# Antibody Fv variants against a DUF1851 domain-containing protein

Target, DUF1851 domain-containing protein: MFYRDLFQVFGPDPLYKEEEGIAILREQYGIEAPEQIFKQIYCGLSNNSEFQTLYGHLNLKSLKWDLVRLKTAEFTKFGRNATYPDYMLEISEDFNACGSKFCIDAREEVANHWLKFGTWAEPPMFIERSLIIPGESGLHLMEGHTILGTLLGAIKYKFVQLADTHELYIASQK

Starting Fv, numbered sequentially along each chain: VH: QITLKESGPTLVKPTQTLTLTCTVSGFSLTKYSVHWIRQPPGKALEWLGVIYVRGKTKYNAAFMSRLTITKDNSKNQVVLTMNNMDPVDTATYYCARLSRYNPGRTYWGQGTLVTVSS VL: DIQMTQSPSSLSASVGDRVTITCKASQDIEDELAWYQQKPGKAPKLLIYDADTRQTGVPDRFSGSGYGTDFTFTISSLQPEDIATYFCQQYDYYPWTFGQGTKLEIK

Predicted structure:
């Protein structure tokens, strides 16, 4: 089962096949991943054209997902290895002269989580670059451009007291 | 190949409105921001503003009362409008694809000289 | 706004000389500083970004260093084709600001 095959499992409206499709991936194809990865990447982005272009060649059974924590300063390097770096820049600059928690997020619950805990509620998702660009090292941001942009903006403009470390998912070769 | 090209009038009279068009190729305005920068003859470059991928803008405060940047993603065009031109606004105007988070991937247009005189 | 003060404003040197240009920011910009070369009638050309990282295709004789407020650009052995104006730019905070430039001439 490759990433390009996910459309055959979830179809054009993946939300309506979420439980069924995830069960097929786990039980029929033996794919192992965190629940957030199954829902947000394998299901939710199964028919996304950019994801199919970038990740279509990946064998999902050969991927290992780890949830790790890194210090705040380590995240400042990841913007260079993102699919949408200028979108992320735009998000990070929303906090310049910001007077409202809604600059963090229009959804009050999300903004309040940042104010209370100094970090994201659901982690961003990275992949080792060697899996998408042979010979390259480091991490590539697959999903979470908004929340990484929010973190980078918080580092620069100091509008919230940040946690010392932040969680991220990393995909690597088994 | 990534290119940016500025077009518009080369001569503008004082008090008139300048409109410059940046036509881009080789990248999508839905993925990359575009900046406008100018250079008065013999002087330092001046950053004017940026239009982001979602259409939000930021302007240099020195110009923001008379500066507007817009875009049309389907036409690959970014438009600079500057009202109430003055002879001190005589400069070469550049559009550029620049990014704080990807600073090694920079692309400048060739520039267009705009002279403001009666 | 962050002021970028460049020194010297002009410089005359011989082929093979080591050339040094400095740039000082009015506040801490970490390493978010670029060095550009500009020849008459041409758009700026990026040489160095992140204070010390050479752009792809830029000769080894060009280098940069610094962190915080004080930055240095060096041409280790000046070549005839290096006649240009050189300037720094900070990209840490909007408005992005530029040094006034150093006009480099060859004797």
């Amino acid at each position: 089962m490759f990433y390009r095959d996910l459309f055959q499992v979830f179809g054009p409206d993946p939300l309506y096949k979420e439980e069924e499709g995830i069960a097929i991936l786990r039980e029929q194809y033996g794919i192992e991943a965190p629940e957030q990865i199954f829902k947000q990447i394998y299901c939710g982005l199964s028919n996304n054209s950019e994801f199919q272009t970038l990740y279509g060649h990946l064998n999902l059974k050969s991927l290992k997902w780890d949830l790790v924590r890194l210090k705040t300063a380590e995240f400042t390097k990841f913007g260079r290895n993102a699919t949408y770096p200028d979108y992320m820049l735009e998000i990070s600059e929303d906090f310049n002269a910001c007077g409202s928690k809604f600059c963090i997020d229009a959804r009050e619950e999300v903004a309040n989580h940042w104010l209370k805990f100094g970090t994201w509620a659901e982690p961003p998702m990275f992949i080792e670059r060697s899996l998408i660009i042979p010979g390259e090292s480091g991490l590539h941001l697959m999903e979470g451009h908004t929340i990484l942009g929010t973190l980078l903006g918080a580092i620069k403009y100091k509008f919230v007291q940040l946690a010392d470390t932040h969680e991220l998912y990393i995909a690597s070769q088994k | 190949q990534i290119t940016l090209k500025e077009s518009g009038p080369t001569l503008v009279k004082p008090t008139q409105t300048l409109t410059l068009t940046c036509t881009v190729s080789g990248f999508s305005l839905t993925k990359y921001s575009v900046h406008w920068i100018r250079q008065p003859p013999g002087k330092a470059l001046e950053w004017l503003g940026v239009i982001y991928v979602r259409g939000k803008t930021k302007y240099n405060a020195a110009f923001m009362s008379r500066l507007t940047i817009t875009k049309d993603n389907s036409k690959n065009q970014v438009v600079l409008t500057m009202n109430n031109m003055d002879p001190v606004d005589t400069a070469t105007y550049y559009c550029a694809r620049l990014s704080r988070y990807n600073p090694g991937r920079t692309y400048w247009g060739q520039g267009t000289l705009v002279t403001v005189s009666s | 706004d962050i002021q970028m003060t460049q020194s010297p404003s002009s410089l005359s040197a011989s082929v093979g000389d080591r050339v040094t240009i400095t740039c000082k920011a009015s506040q801490d910009i970490e390493d978010e500083l670029a060095w550009y070369q500009q020849k008459p009638g041409k758009a700026p050309k990026l040489l160095i970004y992140d204070a010390d990282t050479r752009q792809t295709g830029v000769p080894d004789r060009f280098s940069g260093s610094g962190y915080g407020t004080d930055f240095t650009f060096t041409i280790s052995s000046l070549q005839p084709e290096d006649i240009a104006t050189y300037f720094c730019q900070q990209y840490d905070y909007y408005p992005w600001t530029f040094g006034q430039g150093t006009k480099l001439e060859i004797k």

All structures and effects on binding reported here come from computation, and none is measured in an experiment.

Trial 1. Heavy Y52→F gives a predicted gain and is carried forward. This CDR-H2 ring lies against target L89 and E90 with or without its hydroxyl. The new contacts appear elsewhere: heavy V53 meets target D86, and salt bridges link heavy K58 to target E93 and light D92 to target K156. The less polar ring may let the loop settle better against the target helix.

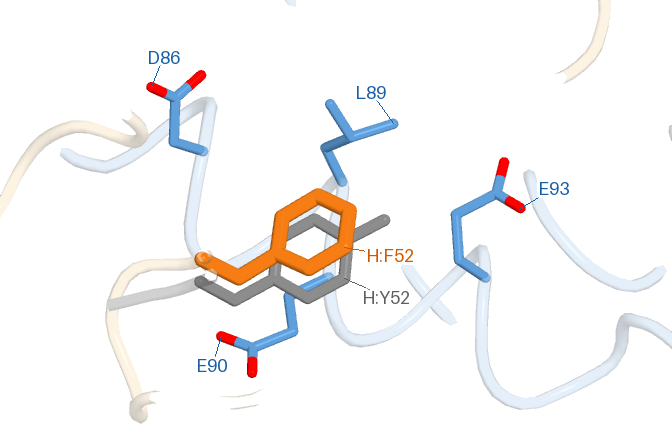
Heavy Y52→F, with the old side chain in gray, the new one in orange, and target D86, L89, E90 and E93 in blue. Only one of the repeated predictions is pictured each time, with dashes for its possible hydrogen bonds; the discussion ignores those that don't recur across predictions.

Trial 2. Heavy N102→F brings a predicted loss against the best design so far and is dropped. In CDR-H3, the asparagine only grazes target R80, whereas the phenylalanine rests on target P85. However, heavy Y101 loses its main-chain hydrogen bond with target R80, and heavy S33 loses its packing against target D86. The added nonpolar contact apparently does not repay these disturbances.

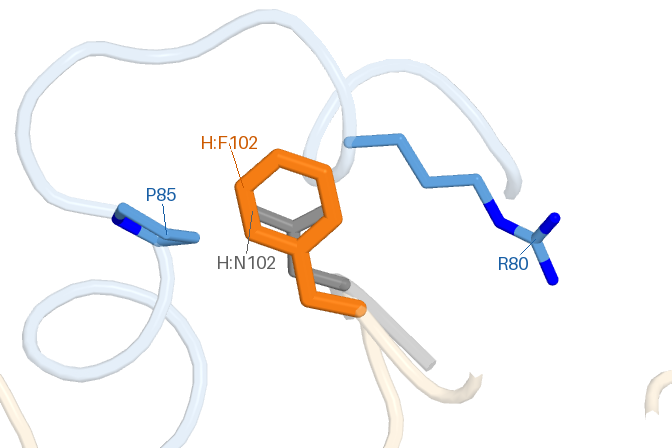
Heavy N102→F beside target R80 and P85.

Trial 3. Heavy R100→I leaves predicted binding about the same, so the arginine stays. Isoleucine preserves this CDR-H3 position's contact with target L89 and removes a positive charge from beside target K156. It also gives up packing against that lysine, which loses its salt bridge to light D92. Relief from repulsion and the lost contacts may roughly cancel.

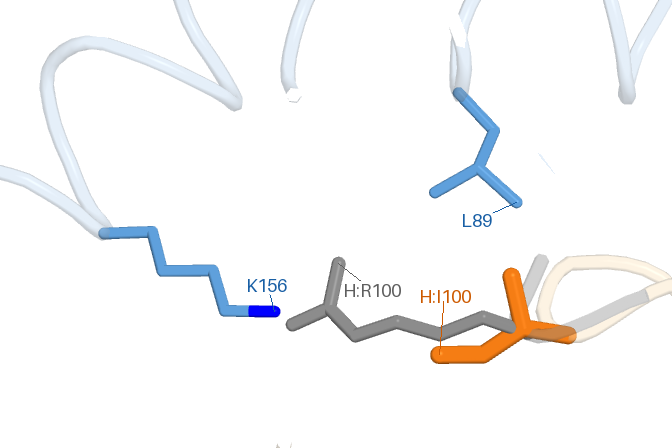
Heavy R100→I with target L89 and K156.

Trial 4. Heavy S33→Y causes a large predicted loss and is rejected. The small CDR-H1 serine sits against target D86 and makes a backbone hydrogen bond with it. The tyrosine variant cannot be placed reliably on the target, so its contacts are unknown. A plausible reading is that the site has no room for a ring.

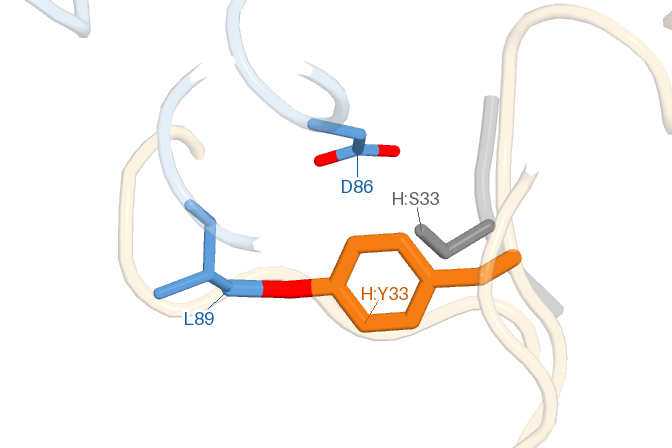
Heavy S33→Y near target D86 and L89.

Trial 5. With heavy S33→R, the predicted loss is large, and serine is retained. A positive side chain might seem a natural partner for target D86, but the modelled complex is too uncertain to show any such pairing. Arginine's bulk probably prevents the close approach that serine allows.

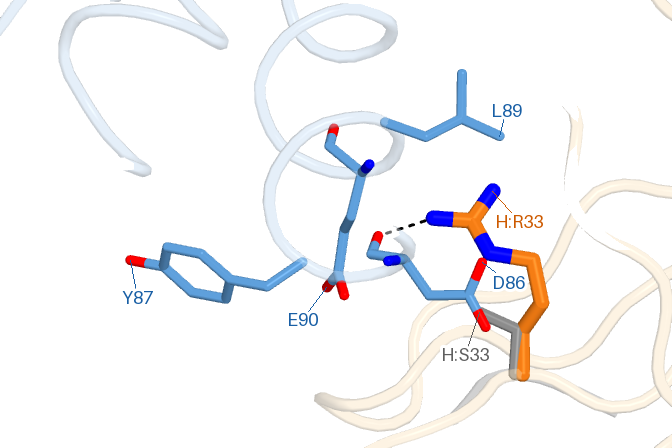
Heavy S33→R with target D86, Y87, L89 and E90.

Trial 6. Heavy G55→Y makes no appreciable difference to the prediction and is not kept. Glycine and tyrosine alike only brush target E90 from this CDR-H2 position. Packing appears between heavy R54 and target I91 and between heavy P103 and target R80, without a net benefit. The ring seems to be tolerated because it stays largely outside the interface.

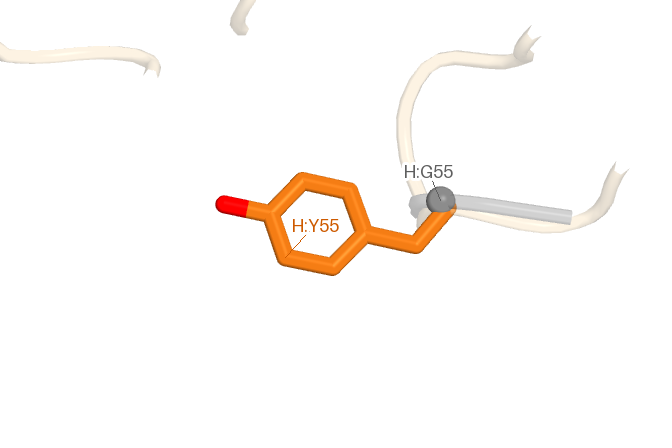
Heavy G55→Y, with no target residue near enough to be drawn.

Trial 7. Heavy S33→D produces a large predicted loss and is discarded. No dependable bound arrangement emerges to compare with the serine's hold on target D86. Aspartate would bring a negative charge up to another carboxylate, but repulsion cannot account for the tyrosine and arginine results. Together, these substitutions suggest a need for a side chain that is both small and uncharged.

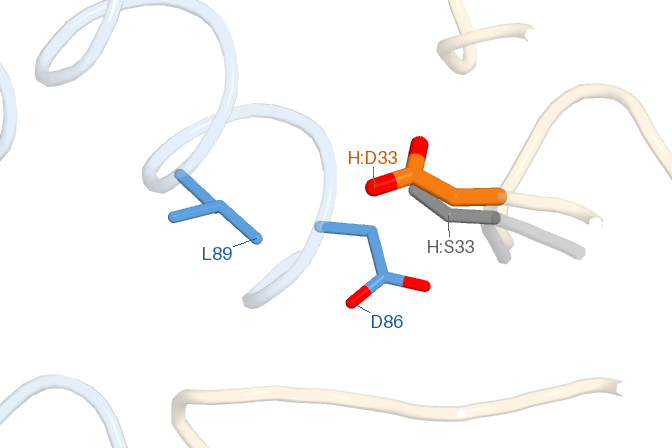
Heavy S33→D alongside target D86 and L89.

Trial 8. Heavy Y32→R comes out about level with the best design so far and is not adopted. The CDR-H1 tyrosine has only a glancing contact with target D86. Arginine reaches target P85, and heavy P103 comes to rest on target R80. No salt bridge to target D86 appears, which may be why the added charge brings no predicted gain.

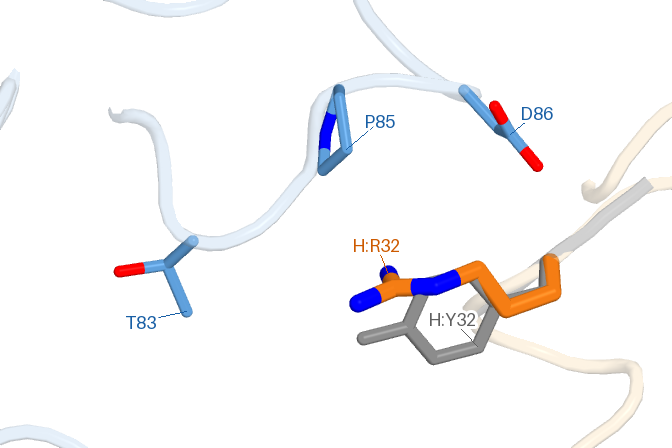
Heavy Y32→R with target T83, P85 and D86.

Trial 9. Heavy S99→Y results in a predicted loss and is set aside. The CDR-H3 serine hydrogen bonds to target D86, and tyrosine replaces that bond with packing against target P85 and D86. Nearby, heavy Y101 now leans on target R80 but loses its main-chain bond to that residue, its contact with target M88 and its hydrogen bond to target S92. The larger side chain seems to cost a polar contact and also shift the loop.

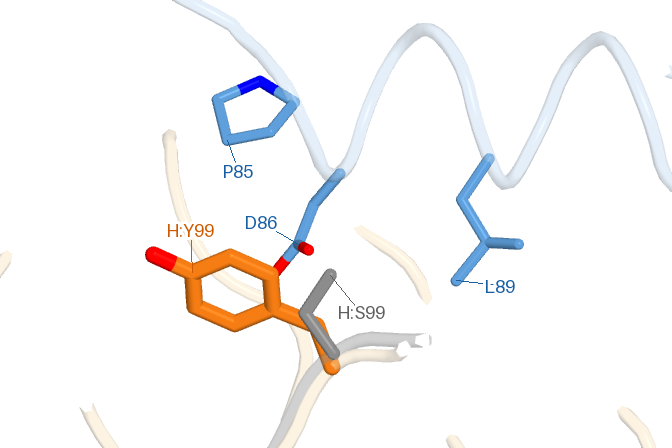
Heavy S99→Y beside target P85, D86 and L89.

Trial 10. After heavy Y32→N, predicted binding is essentially unchanged, and tyrosine stays. Neither residue does more than skim target D86. Heavy R54 gains contact with target I91, while heavy S33 stops packing against target D86 and heavy Y101 loses its main-chain bond with target R80. Those same contacts disappear in trial 2, so they are unlikely to explain the loss there on their own.

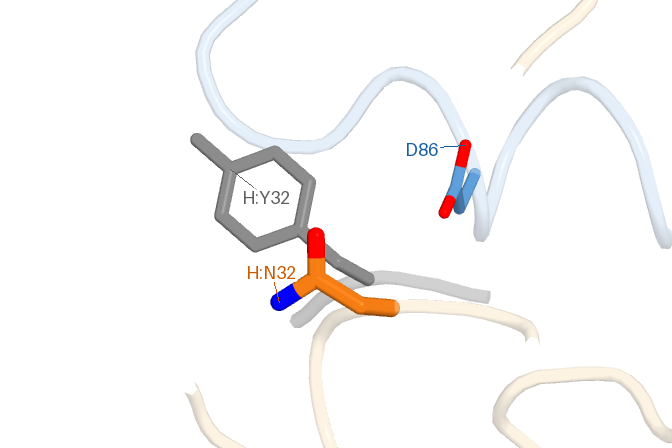
Heavy Y32→N near target D86.

Trial 11. Light Y93→F is predicted to be neutral and is not carried forward. The CDR-L3 ring stays against target K156 but no longer reaches target Y157, and heavy P103 picks up contact with target R80. The hydroxyl appears to matter little here, in contrast to heavy position 52, where removing it helps.

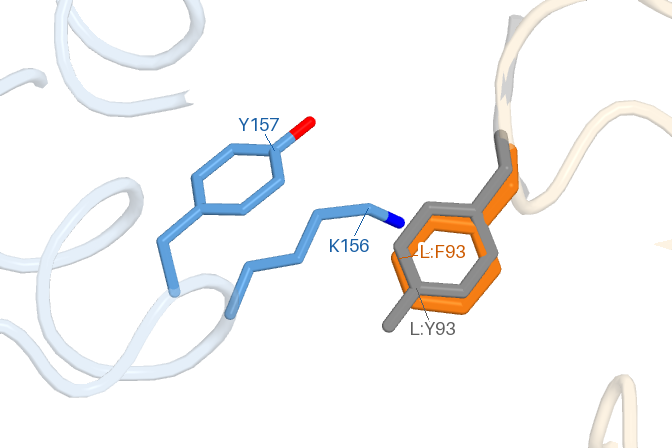
Light Y93→F with target K156 and Y157.

Trial 12. Heavy Y101→P leads to a predicted loss, so the tyrosine remains. From CDR-H3, it nestles among target G79, M88, L89, S92 and L152, hydrogen bonds to target S92 and pairs its main chain with that of target R80. Proline touches only target P85 and L89. It lacks the reach, the hydroxyl and the backbone NH of tyrosine, and any of these could contribute to the loss.

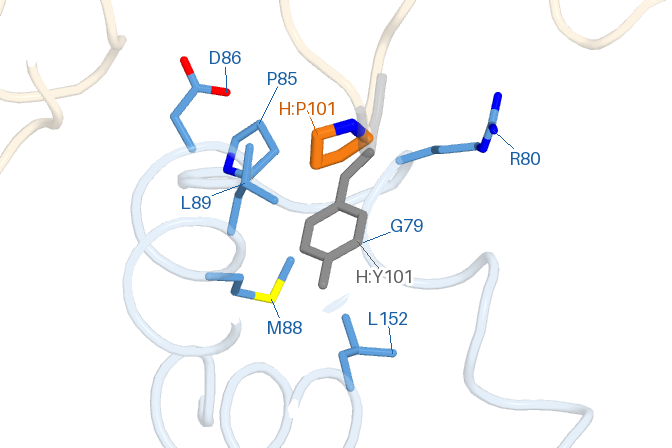
Heavy Y101→P among target G79, R80, P85, M88, L89 and L152.

Trial 13. Heavy R100→E yields a predicted gain and joins heavy Y52→F in the best design so far. Glutamate keeps the contact with target L89 and turns the like-charge pairing with target K156 into a salt bridge. Light D92 loses its own bridge to that lysine, and heavy P103 settles against target R80. Since isoleucine removes the positive charge without benefit, the new attraction is the likely cause, apparently outweighing the glutamate's closeness to negatively charged target E93.

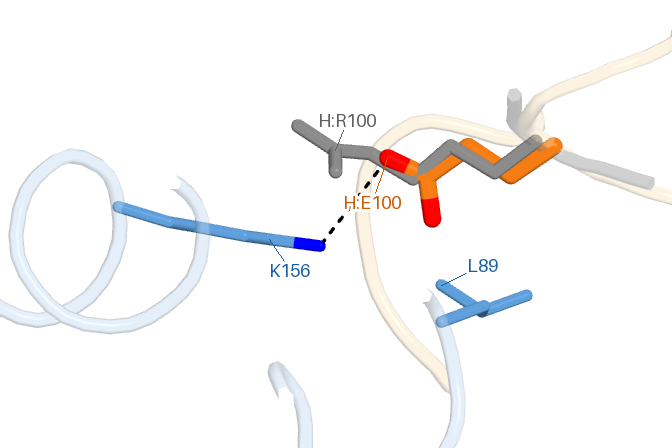
Heavy R100→E beside target L89 and K156.

Trial 14. Heavy S33→Y, now in the design carrying heavy E100, shows a large predicted loss and is rejected. As in trial 4, serine packs and hydrogen bonds at target D86, while the tyrosine variant has no trustworthy placement. The new salt bridge in CDR-H3 evidently does not compensate for the presumed crowding in CDR-H1.

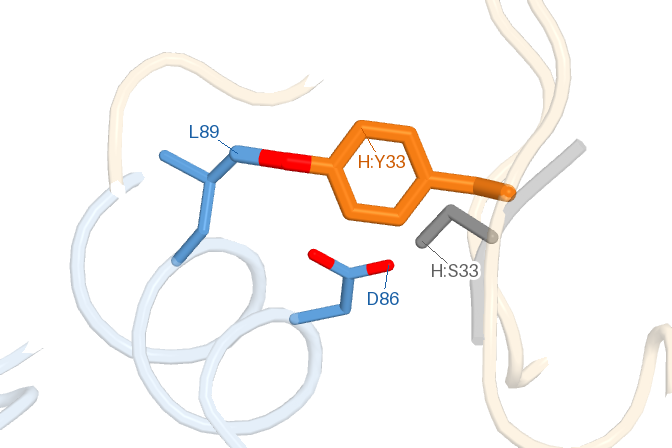
Heavy S33→Y with target D86 and L89.

Trial 15. Heavy K31→L registers neither a predicted gain nor a loss, and lysine is kept. Leucine maintains this CDR-H1 position's packing against target Y84 but cannot form the salt bridge with target E50. That bridge seems to add little, as is often true of ion pairs exposed to water.

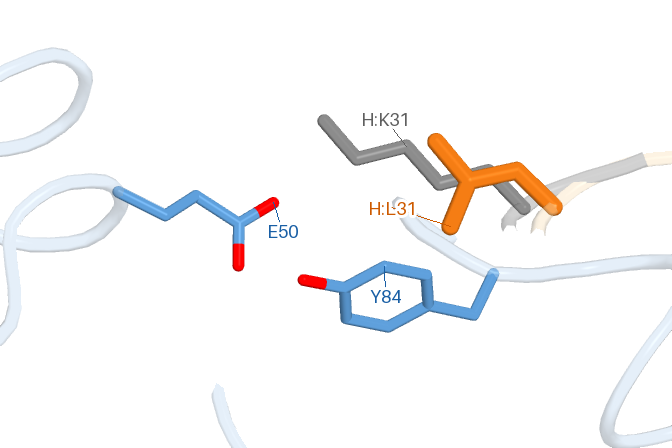
Heavy K31→L near target E50 and Y84.

Trial 16. Light D92→F brings a predicted gain and is carried forward. In the design with heavy E100, this CDR-L3 aspartate has only a backbone hydrogen bond to target K156. Phenylalanine retains the bond and adds packing against the lysine, while heavy E100 gains a backbone hydrogen bond to target R80. With the lysine's charge already paired, a ring against its hydrocarbon stem may serve better than a second carboxylate.

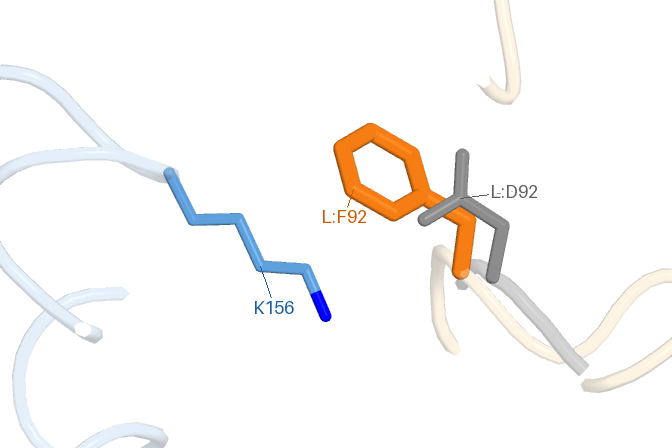
Light D92→F beside target K156.

Trial 17. Heavy Y32→R, now alongside heavy E100 and light F92, leaves the prediction about where it stands and is not kept. Arginine again exchanges a marginal contact with target D86 for packing against target P85. A salt bridge also appears between light E32 and target K77. The contacts do not explain why these additions bring no benefit.

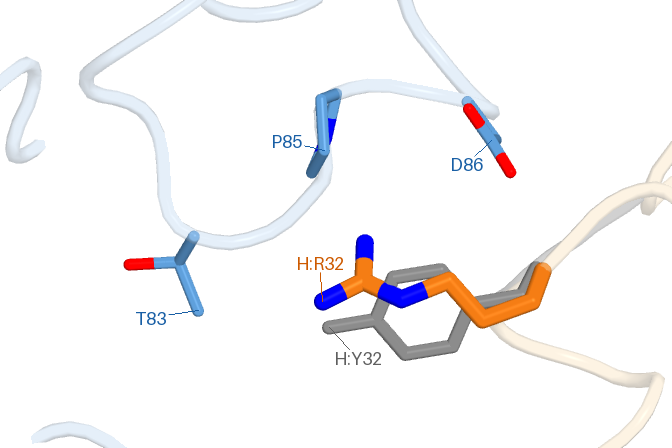
Heavy Y32→R near target T83, P85 and D86.

The best design overall is heavy Y52→F + heavy R100→E + light D92→F, a large predicted gain over the start, with a confidently modelled interface.

Its sequence: VH: QITLKESGPTLVKPTQTLTLTCTVSGFSLTKYSVHWIRQPPGKALEWLGVIFVRGKTKYNAAFMSRLTITKDNSKNQVVLTMNNMDPVDTATYYCARLSEYNPGRTYWGQGTLVTVSS VL: DIQMTQSPSSLSASVGDRVTITCKASQDIEDELAWYQQKPGKAPKLLIYDADTRQTGVPDRFSGSGYGTDFTFTISSLQPEDIATYFCQQYFYYPWTFGQGTKLEIK

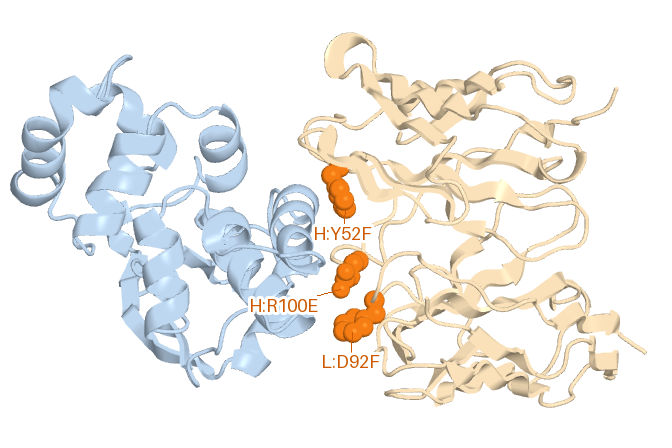
The whole final complex, with the target in pale blue, the binder in pale orange and the side chains that differ from the start as orange spheres.

The predictions favor a binder that fits closely along the helical stretch from target P85 to D94. Target D86 is best met by small, neutral serines at heavy 33 and 99. Around target L89, the preferred residues are aromatic: phenylalanine at heavy 52, and tyrosine at heavy 101, which also hydrogen bonds to target S92. Heavy R54, K56 and K58 form salt bridges with the acidic patch of target E90, E93 and D94, and light D31 and D50 pair with target K77 and R80, although no substitution tests these binder positions. At target K156, the favored combination is an acid at heavy 100 to pair the charge, with rings at light 92 and 93 for packing.

The predictions argue most strongly against bulky or charged residues at heavy 33, and also against tyrosine at heavy 99, proline at heavy 101 and phenylalanine at heavy 102. Heavy 31, 32 and 55 and light 93 tolerate the substitutions tried, but show no predicted gain from them.